Mutating a nanobody against a TonB C-terminal domain-containing protein

A glutamate stands out at the end of a stretch of loop in the target, a TonB C-terminal domain-containing protein from Bacteroidota. It places a negative charge a few residues along from a nonpolar leucine, proline and isoleucine.

Target sequence: MKYLKLILIFLCISSCDYFDKKKVYPEDIINEELKTFNWSEVDEYPNFSSCSSASTKIERKQCFQNTITKHITTYLNKKVVVVTETINDTILIKFLISETGAISIQQIQSDSLTKAQVPNINKLLENSLNDLPKILPAIKRGQEVKTEFKLPVVVKVN

Starting nanobody (VHH) sequence: QVQLQESGGGLEQPGGSLRLSCATSGVISDLFAIGWYRQAPGKQRELVATFRLGYYKYYADFVEGRFTISRDNAKNTVYLQMNGLRPEDTAVYYCHAKTLNYRRGTSTDYWGQGTQVTVSS

A model of the two together, with the target as the first chain:
């Protein structure tokens, strides 16, 4: 009797793992304008060296947005995420770019289901910043300044 | 290491002109920043004009279009053309350069010895 209940629990666990296993890829990040803090107050936005040839401030901003978005989505699209429930979430990532161009994640806002299904999401997002090209800091009145921005990431996992 | 040497200071009358020069030991286009600061007696050092990354040019508000920063990359020299000089422009003018280390998240500032600009009242 006691061992039969243990065997049944073991079979249920094994069956749940076998049937609940899904191999899915994150959706591409929607090309949305970055939600920026204090960017209206700067003379130059944060920038990549590869974007410096763009002739206008707005073109450099779009180049920056496209470059960082592409880098993160390329990294995430190579990762296999196994879930037990369908996920459809917009993850908001708050970044800080320091006066020297160092980037760091300050906050990740995601649904409770996303956190439960992808418990390593913070590490994946931190690792996605590896090999990012050098970031040139924002400039206000001739001085480097720190900046913050939010990047929305749409994650759809079926 | 970046070494900076200013020249071209002196005594001038109000409304006059001076041209400051800064010779650098490094390649100007490789510097994150190159430009000019000034320090009047009893005041903190303040930015006058700067190049950042070769495409961003900034002048402090008090310049009011009177000064022009320029550079000659072949000579590794940056210039400050000062026109319409006023007594309140009297200060020691310093050449400034900055390098960034993106991997370590640090910066290094380099300063010249300064050149005196005096505008008589």
């Amino acid at each position: 009797m006691k061992y039969l209940k243990l065997i049944l629990i073991f079979l249920c666990i094994s069956s749940c793992d076998y049937f609940d296993k899904k191999k899915v890829y994150p959706e591409d990040i929607i090309n949305e304008e970055l939600k920026t803090f204090n960017w209206s107050e700067v003379d130059e936005y944060p920038n990549f060296s590869s974007c410096s040839s763009a002739s206008t401030k707005i073109e450099r901003k779009q180049c920056f947005q496209n470059t960082i978005t592409k880098h993160i989505t390329t990294y995430l699209n190579k990762k296999v995420v196994v879930v037990t429930e369908t996920i459809n979430d917009t993850i908001l990532i708050k970044f800080l770019i320091s006066e020297t161009g160092a980037i760091s994640i300050q906050q990740i806002q995601s649904d409770s289901l996303t956190k439960a299904q992808v418990p390593n999401i913070n590490k994946l997002l931190e690792n996605s910043l590896n090999d990012l090209p050098k970031i040139l800091p924002a400039i206000k009145r001739g001085q480097e300044v720190k900046t913050e921005f939010k990047l929305p990431v749409v994650v759809k996992v079926n | 290491q970046v070494q900076l040497q200013e020249s071209g200071g002196g005594l001038e009358q109000p409304g006059g002109s001076l041209r400051l020069s800064c010779a650098t030991s490094g390649v100007i286009s490789d510097l994150f920043a190159i430009g000019w600061y000034r320090q009047a007696p009893g005041k903190q050092r303040e930015l006058v004009a700067t190049f950042r990354l070769g495409y961003y040019k900034y002048y402090a508000d008090f310049v009011e279009g009177r000064f022009t920063i320029s550079r000659d990359n072949a000579k590794n020299t940056v210039y400050l053309q000062m026109n319409g000089l006023r007594p309140e422009d009297t200060a020691v003018y310093y050449c400034h350069a900055k390098t960034l280390n993106y991997r370590r998240g640090t910066s290094t500032d380099y300063w010249g010895q300064g050149t005196q600009v005096t505008v008589s009242s």

All structures and outcomes here were computed rather than measured, by modelling each complex and assessing its interface. Residues are numbered sequentially along each chain, without an antibody numbering scheme. Each variant was made from the template, meaning the best design so far. The first template was the starting nanobody, which could not be placed reliably on the target.

Variant 1. The read on Y56L with T106Y was a probable loss in predicted affinity. These mutations traded a CDR2 ring for an aliphatic side chain and added a ring to CDR3. Neither design had a dependable binding mode, so contacts could not explain the loss. The template was kept.

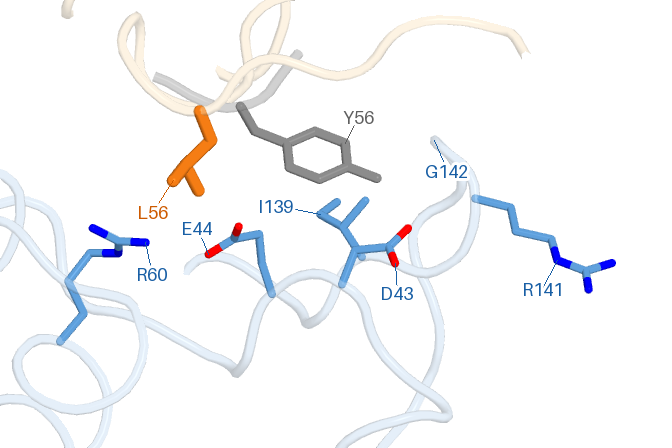
Binder mutation Y56L is shown with target D43, E44, I139 and G142, with the old side chain gray, the new one orange and the target residues blue. Each close-up shows one of several predicted models, with close polar atoms joined by dashes; a bond that most other predictions lack is treated as absent in the text.

Variant 2. Incorporating F32N and G105Q was predicted to reduce affinity. A CDR1 phenyl ring became a small amide, and a flexible CDR3 glycine acquired a side chain. The placement remained uncertain, leaving the cause open, and both mutations were dropped.

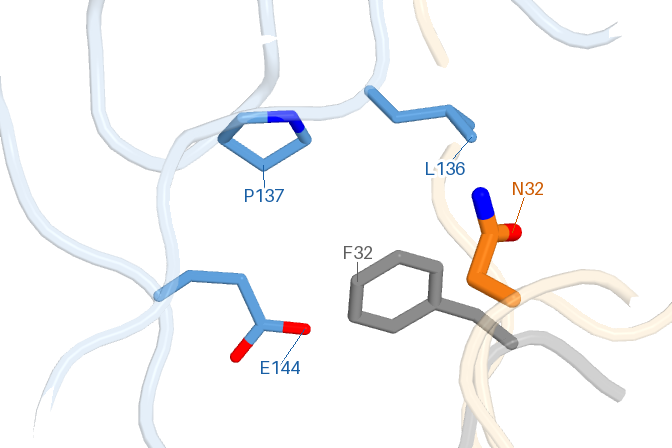
Binder mutation F32N is shown with target L136, P137 and E144.

Variant 3. Consider D30E, F32Y and K57T: together they helped predicted binding. The nanobody now took up a definite position, with its Y32 lying against target L136, P137 and E144 and hydrogen bonding to that glutamate. Neither E30 in CDR1 nor T57 in CDR2 made a consistent contact. Tyrosine keeps phenylalanine's ring and adds a hydroxyl, which suggested an explanation, although F32Y was not tested alone. All three mutations entered the template.

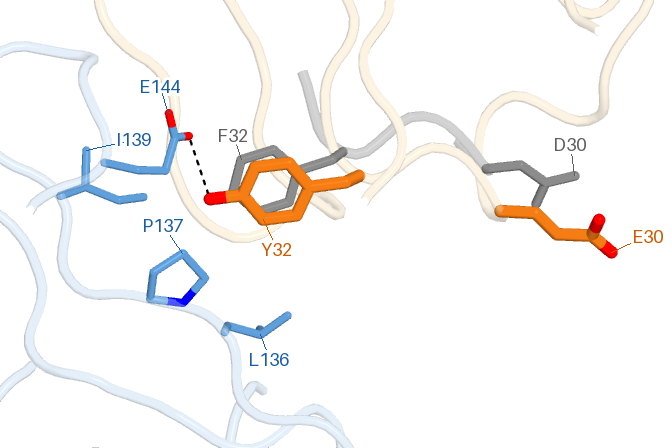
Binder mutations F32Y and D30E are shown with target L136, P137, I139 and E144.

Variant 4. For R52K, Y56H and T106W, the computed verdict was a likely loss in affinity. In the template's CDR2, R52 formed a salt bridge with target E144 and rested on I139. Binder Y56 hydrogen bonded to target D43 and lay against D43, E44, I139 and G142. Both binder residues also hydrogen bonded to the target's G142 backbone, whereas T106 in CDR3 only grazed target T100. The variant had no reliable placement, perhaps because lysine and histidine could not reproduce that network, and it was discarded.

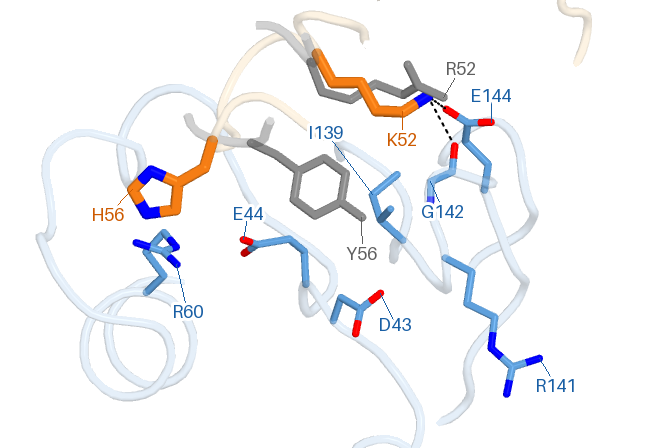
Binder mutations R52K and Y56H are shown with target D43, E44, I139, G142 and E144.

Variant 5. Introducing Y32R was predicted to reduce affinity sharply. Arginine might seem a natural partner for target E144, but the binder's tyrosine had also covered target L136 and P137, and without it the complex became uncertain. A flexible, charged chain was probably a poor match for that nonpolar surface. The template kept Y32.

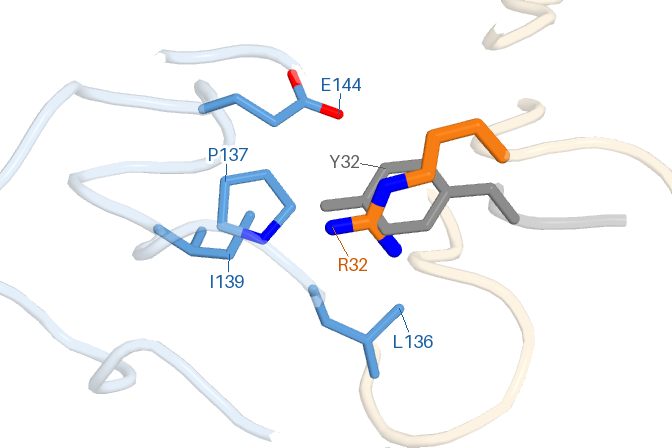
Binder mutation Y32R is shown with target L136, P137, I139 and E144.

Variant 6. Take Y32H with Y58W: the pair improved modelled binding. Binder H32 kept the hydrogen bond to target E144 and the contact with P137, but no longer reached L136. In CDR2, W58 lay against target R141 and G142 as tyrosine had, possibly covering them better with its larger ring. Elsewhere, binder R52 shifted its packing from target I139 to G142, binder L53 met target E44, and binder G105 lost a backbone hydrogen bond to target T100. Both mutations were carried forward, their separate effects unknown.

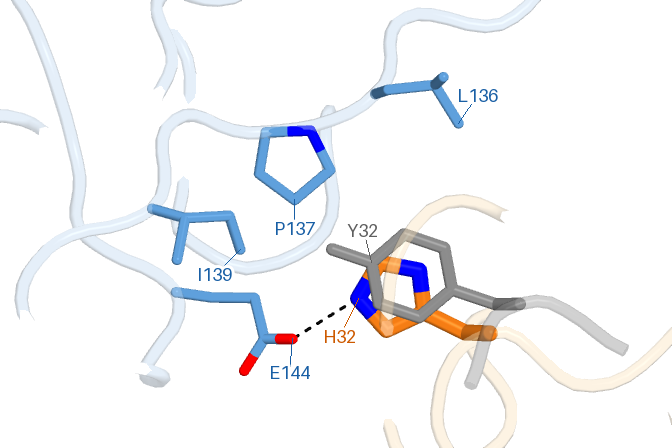
Binder mutation Y32H is shown with target L136, P137, I139 and E144.

Variant 7. The read on L53G was a probable gain in predicted affinity. This CDR2 leucine had touched target E44, L136 and I139, whereas glycine merely brushed L136. Its neighbours adjusted: binder Y55 settled against target N47 and L136, and binder R52 returned from target G142 to I139. Hydrogen bonds from binder Y55 to target N47 and from binder Y56 to target D43 were lost. The extra room or backbone freedom may have let the loop fit better overall. G53 joined the template.

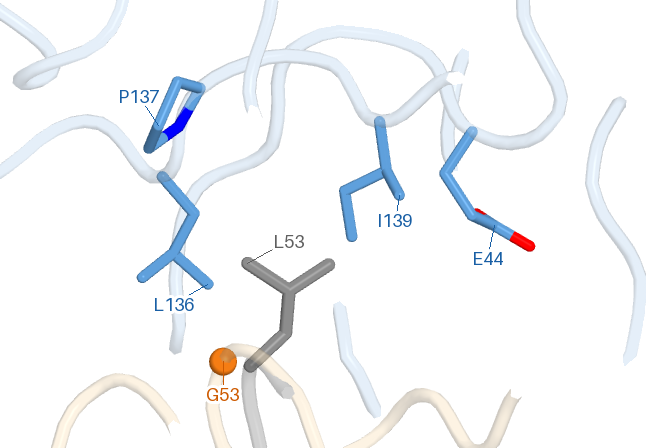
Binder mutation L53G is shown with target E44, L136, P137 and I139.

Variant 8. Incorporating Y56R and S107R was predicted to cut affinity severely. Binder R56 formed a salt bridge with target E44 but gave up the ring's packing against E44 and I139, while R107 in CDR3 found no lasting partner. Binder G54 and Y55 picked up new contacts, yet binder H32 and R52 both lost their packing against target E144. The new charge pair apparently could not pay for this rearrangement, and the template stood.

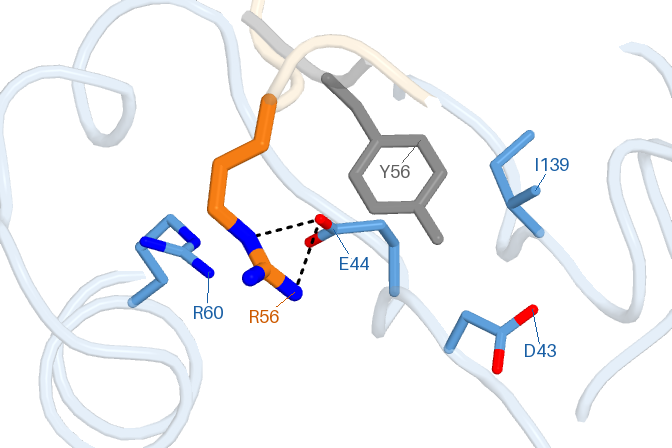
Binder mutation Y56R is shown with target D43, E44, R60 and I139.

Variant 9. Consider W58D: it hurt predicted binding badly. The binder's tryptophan had spread across target R141 and G142, and with aspartate no convincing complex emerged. Although aspartate can pair with arginine, this spot seemed to need the broad face that tyrosine or tryptophan supplied. The template kept W58.

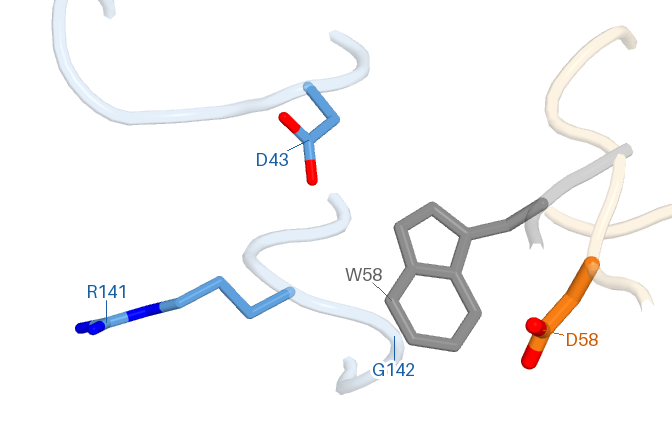
Binder mutation W58D is shown with target D43, R141 and G142.

Variant 10. For T57E with L100R, the computed verdict was a large loss in affinity. Binder T57 had no regular partner, but L100 in CDR3 had nestled against target T100 and P137. The variant could not be positioned with confidence. Putting a charge into that largely nonpolar contact was a plausible cause, though the added glutamate could also have mattered. Neither mutation was kept.

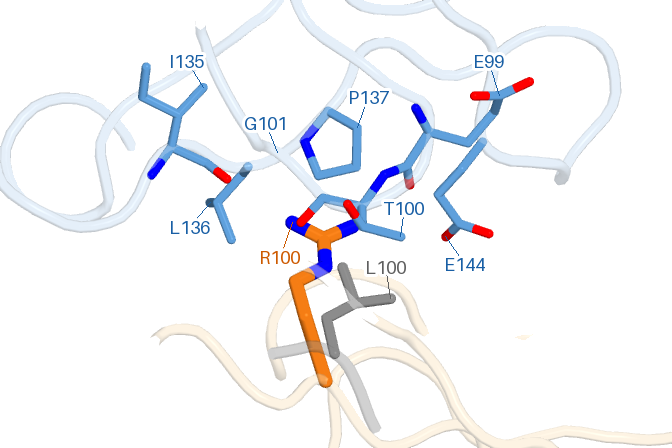
Binder mutation L100R, laid onto the template's pose, is shown with target T100, L136, P137 and E144.

Variant 11. Introducing S107Q was predicted to leave affinity about the same. The CDR3 serine had only skimmed target T100, and the longer glutamine rested against it. That extra contact seemed to be worth little, so the template retained serine.

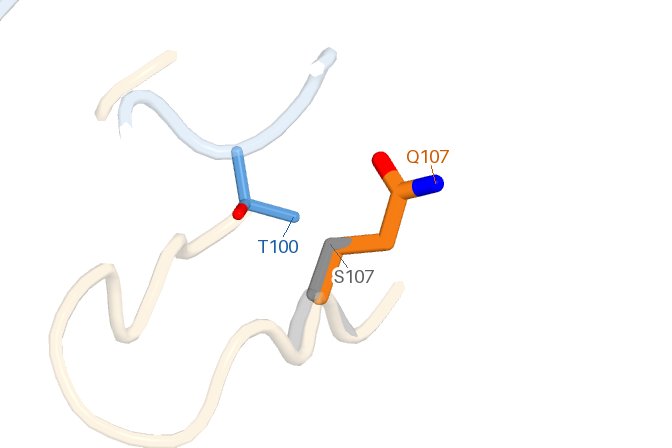
Binder mutation S107Q is shown with target T100.

Variant 12. Take N101T with S107N: the pair greatly weakened modelled binding. Both original CDR3 residues had made only glancing contact with target T100, yet the variant lost its defined placement. The contacts did not explain so large an effect. The template was unchanged.

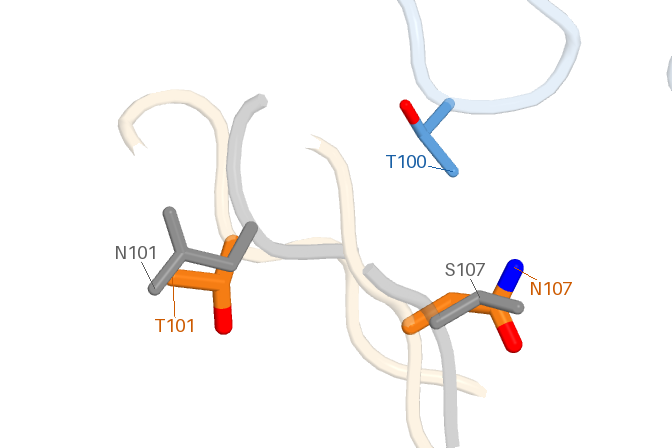
Binder mutations S107N and N101T are shown with target T100.

Variant 13. The read on H32V with T106P was a steep loss in predicted affinity. Binder H32 had touched target P137 and hydrogen bonded to E144, while binder T106 scarcely reached target T100. No trustworthy binding mode remained. Valine's side chain cannot hydrogen bond, and proline may have distorted CDR3, so either could have been responsible. Both were dropped.

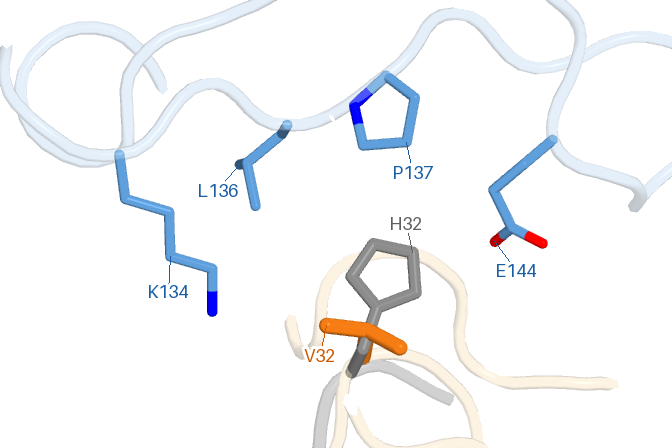
Binder mutation H32V, laid onto the template's pose, is shown with target K134, L136, P137 and E144.

Variant 14. Incorporating Y55F was predicted to reduce affinity. This CDR2 tyrosine had contacted target E44, N47, S52, R60 and L136, and phenylalanine let go of N47 and L136. Binder Y56 regained its hydrogen bond to target D43, but that did not make up the difference. The hydroxyl probably helped the ring at binder position 55 span its patch, and the template kept it.

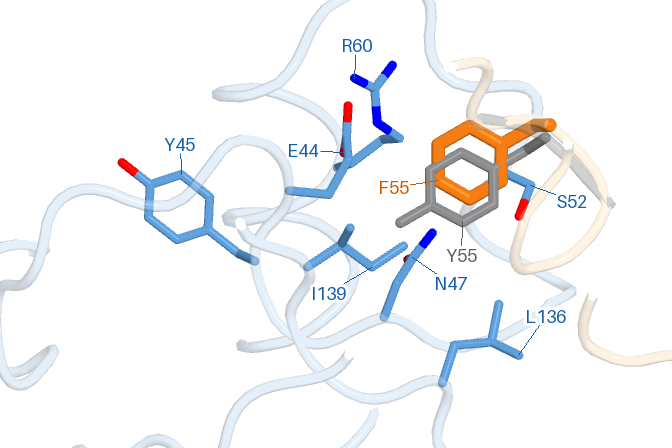
Binder mutation Y55F is shown with target E44, N47, S52, R60 and L136.

Variant 15. Consider H32Y with Y102Q: together they helped predicted binding. Binder Y32 recovered contact with target L136 while holding P137 and E144. In CDR3, Q102 kept the former tyrosine's contacts with target G101 and K134, added I135, and hydrogen bonded to the backbone of target T100 and I135, a role that suits a flexible amide. Binder Y56 bonded to target D43 again, and binder R52 moved its packing from target I139 to G142. Either mutation could have driven the gain, and both were kept.

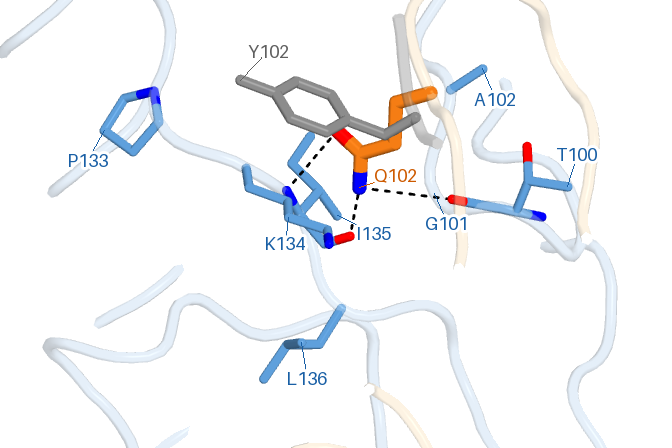
Binder mutation Y102Q is shown with target T100, G101, K134 and I135.

Variant 15 was the best design overall, carrying D30E, F32Y, L53G, K57T, Y58W and Y102Q relative to the start. Its predicted binding was far better than the starting nanobody's, although confidence in the modelled interface was only moderate.

Final sequence: QVQLQESGGGLEQPGGSLRLSCATSGVISELYAIGWYRQAPGKQRELVATFRGGYYTWYADFVEGRFTISRDNAKNTVYLQMNGLRPEDTAVYYCHAKTLNQRRGTSTDYWGQGTQVTVSS

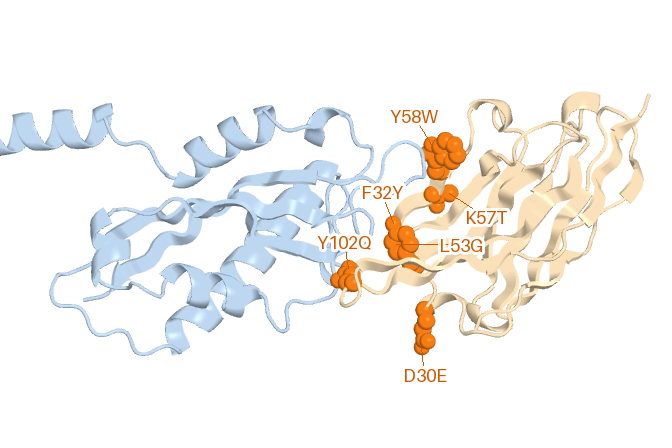
The whole final complex is shown with the target pale blue, the binder pale orange and the side chains that differ from the start as orange spheres.

The predictions favored a binder that surrounded target E144 and covered the loop leading up to it. Binder R52 and K98 supplied salt bridges to that glutamate. Binder position 32 did best with a ring able to hydrogen bond, either tyrosine or histidine, which could engage target E144 and P137 together. In CDR2, the favored side chains were aromatic: Y55 with its hydroxyl near target N47 and L136, Y56 against target D43, E44 and I139, and W58 over target R141 and G142. Glycine was preferred to leucine at binder position 53. Nonpolar contacts from binder L100 to target P137 and from framework L47 to target G142 completed the interface, along with the backbone-binding amide of binder Q102.

The predictions argued against replacing packing residues with charged ones. Every variant that did so at binder position 32, 56, 58 or 100 fared much worse, even with an opposite charge nearby, though only the mutations at 32 and 58 were tested alone. They also favored caution at binder positions 101 and 107, where a pair of modest mutations was costly despite little direct contact with the target.